Engineer: We start from a nanobody modelled against a RelE/ParE family toxin from a type II toxin-antitoxin system in Runella, possibly just one domain of it.

Target: MAKARLTKEAREDLENIFFELSEYSDAYAKDWTDDFFHQMELLEKFPHLGKIVAKMQMKSLREILVGKYNVTYAVSEEDILVLAIRHSSLK

Starting binder: QVQLQESGGGLVQAGGSLRLSCAVSGITASEYNMYWYRQAPGKQRELVAIILKEWLEFYADSAKGRFTISRDNTKNTVYLQMDNLKPEDTAVYYCNAYKGSDDYWGQGTQVTVSS

Modelled complex:
């Protein structure tokens, strides 16, 4: 069973988000992070849960919402790759 | 019964190294996000390092390049390797396990770095 992986850019997004949230509430930062990984576990079981953003032949680009952050990921066959994590108010 | 037991603290000269251990019982550490915090006298507790259940490791700026968090699942233990220690690293170091509503803390281990 393939696991969800994060690109270097997505790992940096996650780290930045954690520390930004923890400046105002350590508990909220921890809760959000736990929710993020719970959602990653769900994506491993249900890769097509997210809203379609773009689709090509054997792969799709999808989004889910975790708190106020959009998590953009690619699904290709059995592989899940998280590409970016951005606050939903950003464009 | 959940217990987090820190060990490995002590007195060390500046430039030295220590390895902290957080022995975990009553839960499986790999199912939790694991954190190291520290608290110096008169200061607020601050985050030092994180190891997530997906094996991602994040560090506060004060720790980057000097500290390394790791986990040994066969021993149900989390480690903090601290190298090139400085007097400002003097603090009580705490281990924390967090998942959902579960928020478990150890009692802390003292690290004292002399100049």
């Amino acid at each position: 069973m393939a696991k969800a992986r994060l690109t270097k850019e997505a790992r940096e997004d996650l780290e930045n988000i954690f520390f930004e949230l923890s400046e105002y509430s350590d508990a909220y930062a921890k809760d959000w992070t736990d929710d993020f990984f719970h959602q990653m576990e769900l994506l491993e079981k249900f890769p097509h849960l997210g809203k379609i953003v773009a689709k090509m032949q054997m792969k799709s680009l999808r989004e889910i919402l975790v708190g106020k952050y959009n998590v953009t990921y690619a699904v290709s066959e059995e592989d899940i790759l998280v590409l970016a994590i951005r606050h939903s108010s950003l464009k | 019964q959940v217990q987090l037991q820190e060990s490995g603290g002590g007195l060390v000269q500046a430039g030295g190294s220590l390895r902290l251990s957080c022995a975990v019982s009553g839960i499986t550490a790999s199912e939790y996000n694991m954190y190291w915090y520290r608290q110096a006298p008169g200061k607020q507790r601050e985050l030092v390092a994180i190891i997530l259940k997906e094996w991602l490791e994040f560090y506060a700026d004060s720790a980057k390049g000097r500290f390394t968090i790791s986990r040994d699942n066969t021993k149900n233990t989390v480690y903090l390797q601290m190298d090139n220690l400085k007097p400002e690293d003097t603090a009580v170091y705490y281990c924390n396990a967090y998942k959902g509503s579960d928020d478990y803390w150890g009692q802390g281990t003292q690290v004292t770095v002399s100049s």

How does it sit?

Analyst: It lies across a mostly helical surface. Numbering each chain sequentially, without an antibody scheme, binder Y35, L47 and I50 cover target F18, while CDR2 residues L52, E54 and L56 gather around target F37. Binder K53 and K64 form salt bridges with target E41 and E15, and CDR3 meets target K30, D31 and D34. All structures and effects here are computed, and none is confirmed by experiment. Each step is compared with the reference, the best design so far.

Engineer: Would Y35->F + E54->I + Y59->V hurt how the binder sticks?

Analyst: Yes, it's predicted to hurt. Binder Y35, which rests against target F18 and K30, loses its hydroxyl, and E54 beside target F37 loses its charge. Y59 only grazes the target. The variant has no reliable placement, so its contacts can't explain the loss.

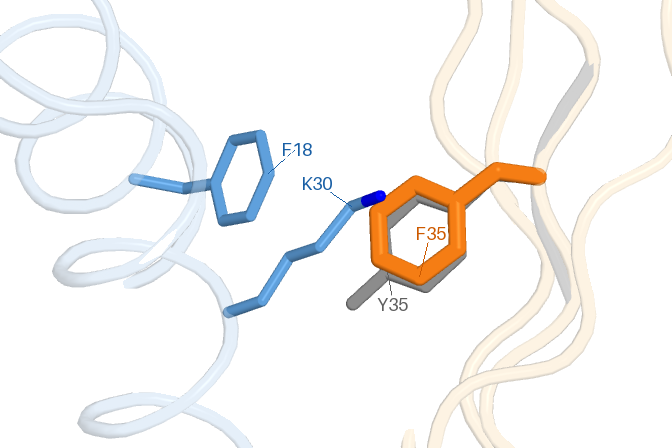
Y35->F overlaid on the reference pose near target F18 and K30, with the old side chain gray, the new one orange and target residues blue. Only one of the repeated predictions is pictured each time, with dashes for its possible hydrogen bonds; the description keeps to bonds found in a majority of the models.

Engineer: Should Y35->V + K53->N + F58->V be considered a gain-of-binding variant?

Analyst: No, it's predicted to lose binding. Two binder rings shrink, including F58 against target L14 and E15, and asparagine cannot keep the salt bridge to target E41. Any of these could matter, but the pose is uncertain.

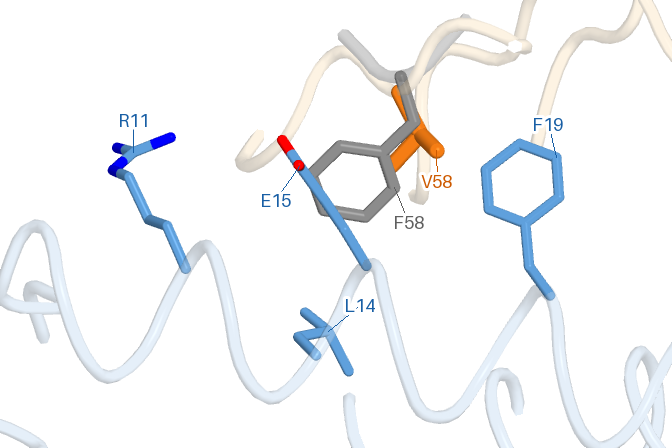
F58->V near target R11, L14, E15 and F19.

Engineer: Does Y35->W + Y59->W + Y98->L weaken or strengthen the association?

Analyst: It's expected to weaken it. Binder Y98 lies against target K30 and D31 and hydrogen-bonds to D31, a bond leucine's side chain cannot make. The tryptophans also need more room, though without a dependable pose, crowding is a guess.

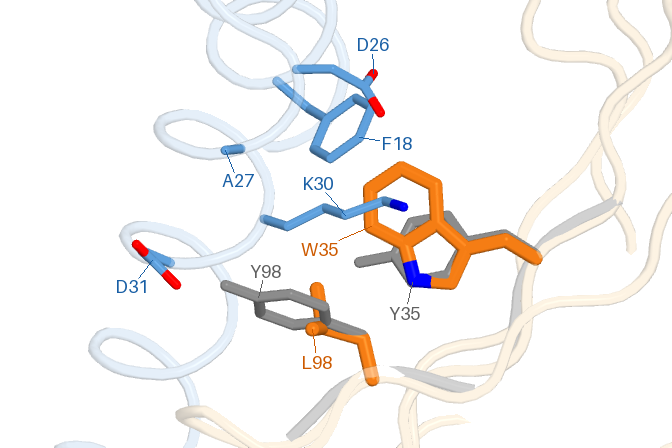
Y98->L and Y35->W overlaid on the reference pose near target F18, K30 and D31.

Engineer: Is K53->R + L56->G + Y59->E likely to be harmful?

Analyst: Yes, it's modelled as harmful, with no settled placement. Arginine keeps the positive charge, but glycine removes the side chain touching target R11 and F37. Binder E59 might also put an acid near target E15.

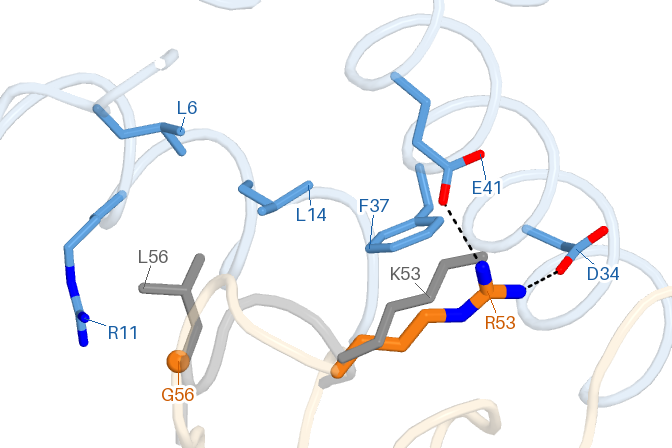
K53->R and L56->G near target R11, F37 and E41.

Engineer: Would Y35->R + N96->Y hurt?

Analyst: Yes, it's predicted to. Both binder positions meet target K30, with N96 in CDR3 hydrogen-bonding to it. A positive charge and a bulky ring may suit that lysine poorly, though the pose is too uncertain to tell.

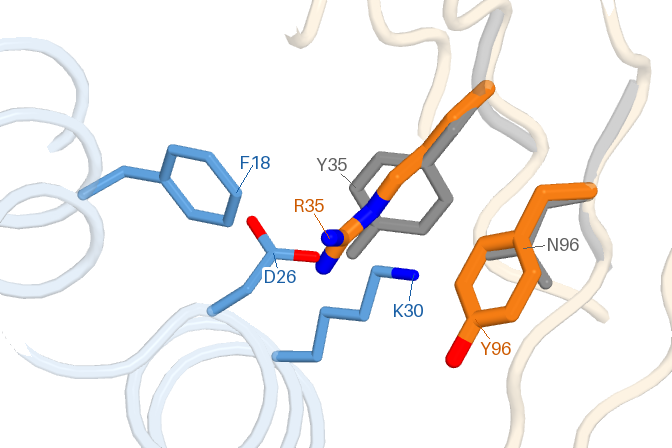
Y35->R and N96->Y overlaid on the reference pose near target F18, D26 and K30.

Engineer: Does L52->F + E54->D count as a gain of binding?

Analyst: Yes, a predicted gain, and it becomes the reference. Binder F52 keeps leucine's contacts with target T33 and F37, while the shorter D54 lets go of F37. Neighbouring binder W55 now settles against target A4, F37 and M40. More aromatic packing on this hydrophobic patch plausibly helps, but neither substitution is isolated.

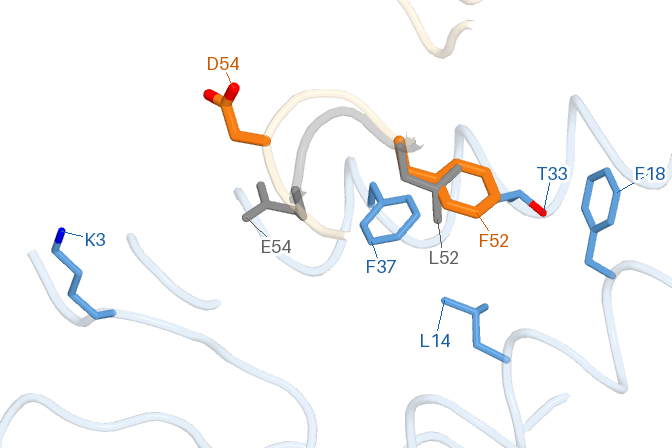
L52->F and E54->D near target F18, T33 and F37.

Engineer: Does F52->H + K99->D weaken or strengthen the association?

Analyst: It greatly weakens it in the prediction, leaving no trustworthy pose. Histidine is more polar than the ring it replaces against target F37. Binder K99 only brushes target D34, but an aspartate there might be repelled.

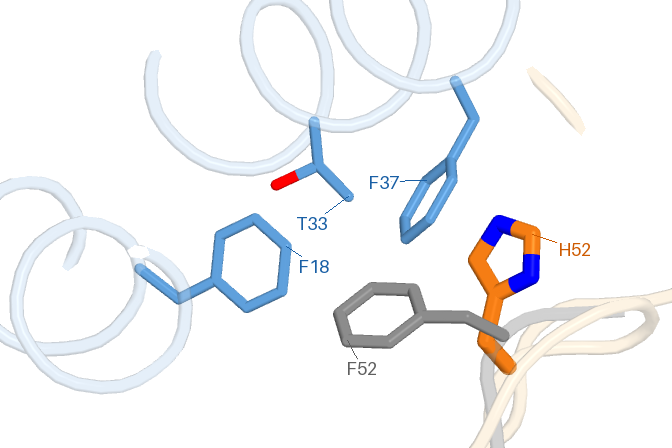
F52->H near target F18, T33 and F37.

Engineer: Is N33->Y + Y35->K + Y59->L likely to be harmful?

Analyst: Yes, likely very harmful. In CDR1, binder N33 grows bulkier at the edge of target D34, and lysine replaces the ring against target F18 and K30. Lost packing and charge repulsion are plausible, but no clear placement supports either.

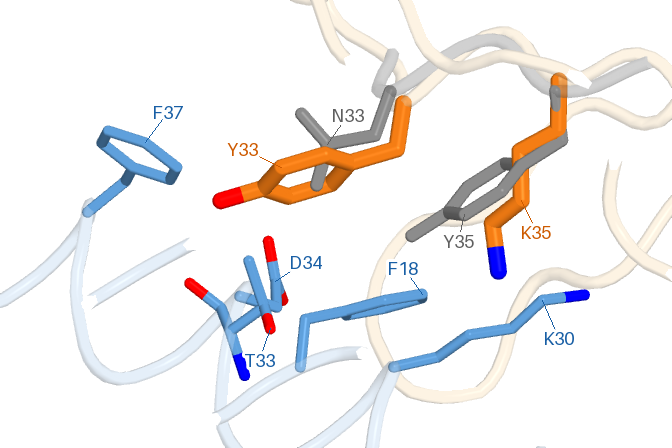
Y35->K and N33->Y overlaid on the reference pose near target F18, K30 and D34.

Engineer: Would Y59->P + K99->R hurt?

Analyst: Yes, it's predicted to hurt badly. Both binder residues have only marginal contacts and the variant's pose is unresolved, so contacts don't explain it. Proline could distort the backbone beside binder F58.

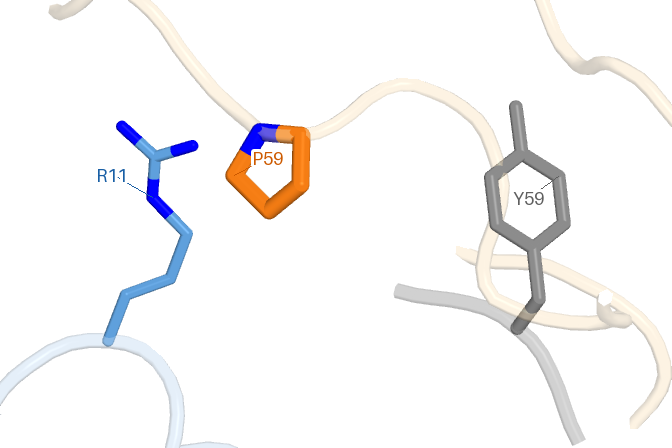
Y59->P overlaid on the reference pose, with target R11.

Engineer: Should F58->I + G100->D be considered a gain-of-binding variant?

Analyst: Yes, it's predicted to gain binding, and both carry forward. Binder position 58 shifts from target R11, L14 and E15 to E15 and F19, and binder A60 also meets F19. Binder D100 keeps glycine's backbone hydrogen bond to target D34 but brings two acids close together, so the contacts don't readily explain the gain.

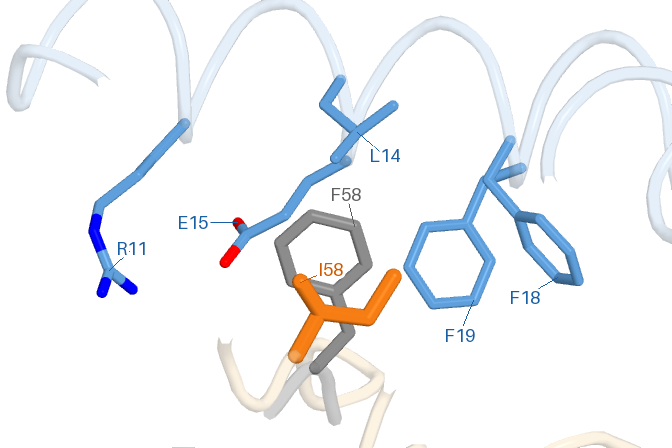
F58->I near target R11, L14, E15, F18 and F19.

Engineer: Does F52->I + Y59->E + Y98->N weaken or strengthen the association?

Analyst: It's expected to weaken it sharply. The binder gives up one ring against target T33 and F37 and another against target K30 and D31. Lost packing is a reasonable inference, but there is no firm pose to inspect.

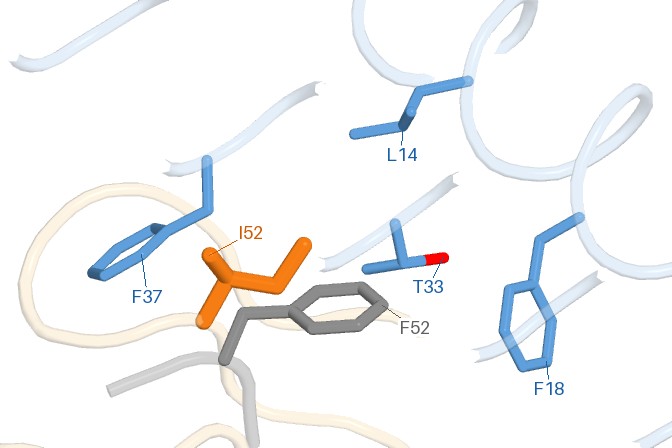
F52->I near target L14, F18, T33 and F37.

Engineer: Is I50->V + L56->I + I58->F likely to be harmful?

Analyst: No, it's predicted to be beneficial, and becomes the reference. Binder V50 still touches target F18, and I56 trades target L14 for F37 while keeping R11. The restored F58 spans target R11, L14, E15, F18 and F19. Binder F52 now reaches F18 too, and D103 pairs with target K30, though A60 leaves F19. The smaller valine may make room for both rings.

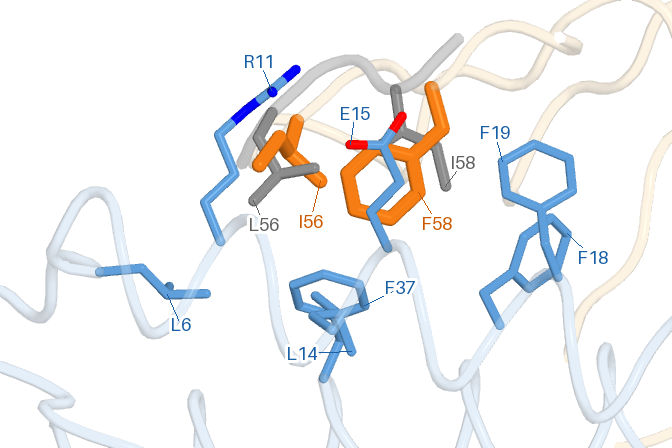
I58->F and L56->I near target R11, L14, F18, F19 and F37.

Engineer: Would F52->R + F58->L hurt?

Analyst: Yes, the predicted loss is large. Binder R52 gains a salt bridge to target D34 but leaves F18, and L58 misses target R11 and F19. The bridge from binder K53 to target E41 also goes. The new charge pair apparently can't compensate.

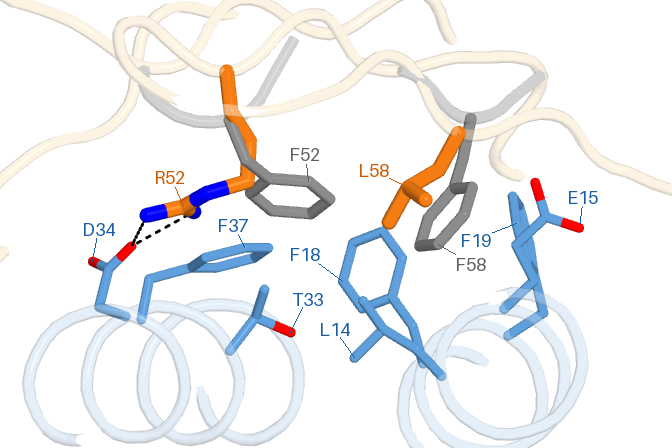
F58->L and F52->R near target F18, F19, D34 and F37.

Engineer: Is F58->L + K99->R a gain-of-binding variant?

Analyst: No, it's modelled as losing binding. Binder L58 retains only target E15 and F18, while R99, like the lysine, just skims target D34. Binder V50 loses target F18, and N33 loses a hydrogen bond to D34. Thinner hydrophobic cover may be responsible.

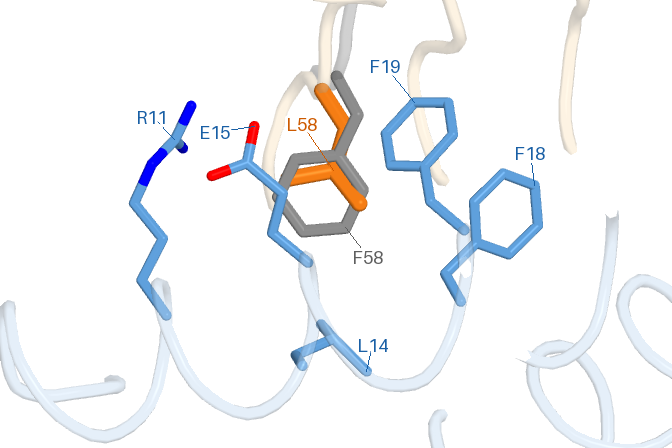
F58->L near target R11, L14, E15, F18 and F19.

Engineer: Does K53->G + Y98->F + K99->R weaken or strengthen the association?

Analyst: It's predicted to strengthen it, and all three join the reference. Binder G53 gives up the salt bridge to target E41, and R99 takes it over, also packing and hydrogen-bonding with target H38. Binder F98 loses the hydrogen bond to target D31 but covers K30, D31 and D34. Binder Y37 and D100 gain hydrogen bonds to target D26 and H38, respectively. R99 also appears in two losing variants, so its value may depend on K53 vacating E41.

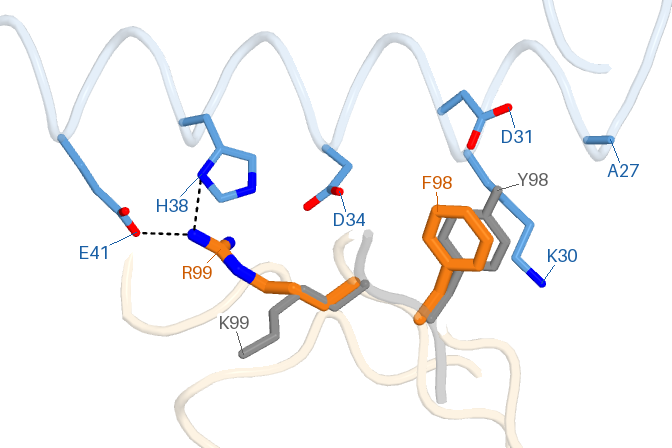
Y98->F and K99->R near target K30, D31, D34, H38 and E41.

Engineer: Is F52->L + F98->L likely to be harmful?

Analyst: Yes, likely very harmful. Binder L52 keeps only target T33, losing F18 and F37, and L98 loses target D31. Binder V50 and F58 also come off F18, suggesting the hydrophobic cluster loosens as a whole.

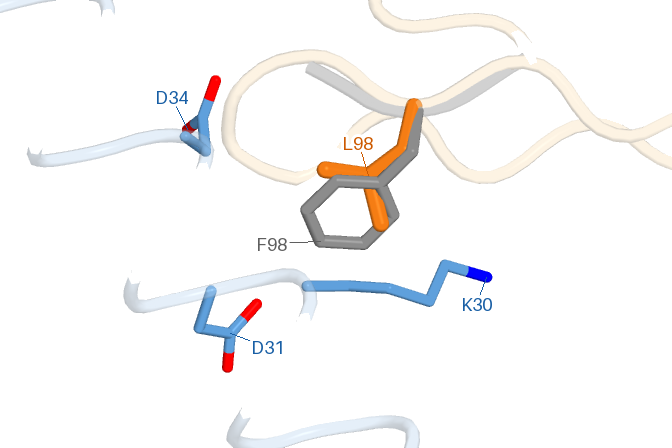
F98->L near target K30, D31 and D34.

Engineer: Which design comes out best?

Analyst: The reference carrying I50->V + L52->F + K53->G + E54->D + L56->I + Y98->F + K99->R + G100->D. It has a confident modelled interface and is predicted to bind far better than the start.

Final binder: QVQLQESGGGLVQAGGSLRLSCAVSGITASEYNMYWYRQAPGKQRELVAVIFGDWIEFYADSAKGRFTISRDNTKNTVYLQMDNLKPEDTAVYYCNAFRDSDDYWGQGTQVTVSS

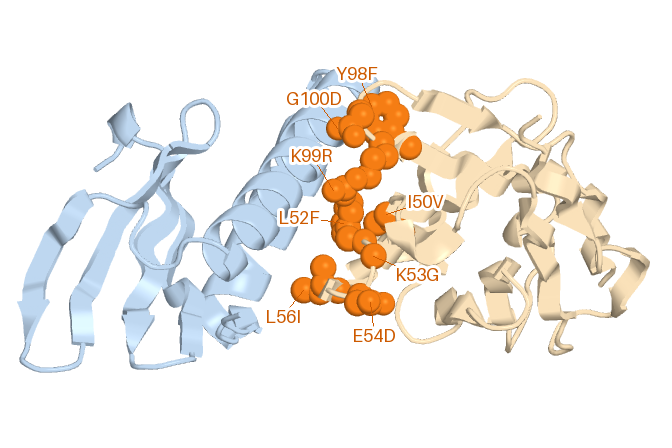
The final complex, with the target pale blue, the binder pale orange and side chains that differ from the start as orange spheres.

Engineer: What does this target want from a binder?

Analyst: The predictions favor aromatic cover of its hydrophobic helical face: binder F52 across target F18 and F37, F58 along L14 to F19, and W55 against A4, L6, F37 and M40. Binder Y35, L47 and V50 complete the cover of target F18, and a ring at binder 98 lies over target K30, D31 and D34.

Around that, they favor complementary charges: binder R99 to target E41, K64 to E15 and D103 to K30.

They argue against giving up the ring at binder 52 or 98, and against leucine at 58, although isoleucine there features in one gain. Every variant altering Y35 or Y59 also fares worse. Since substitutions always come in groups, these are patterns rather than isolated effects.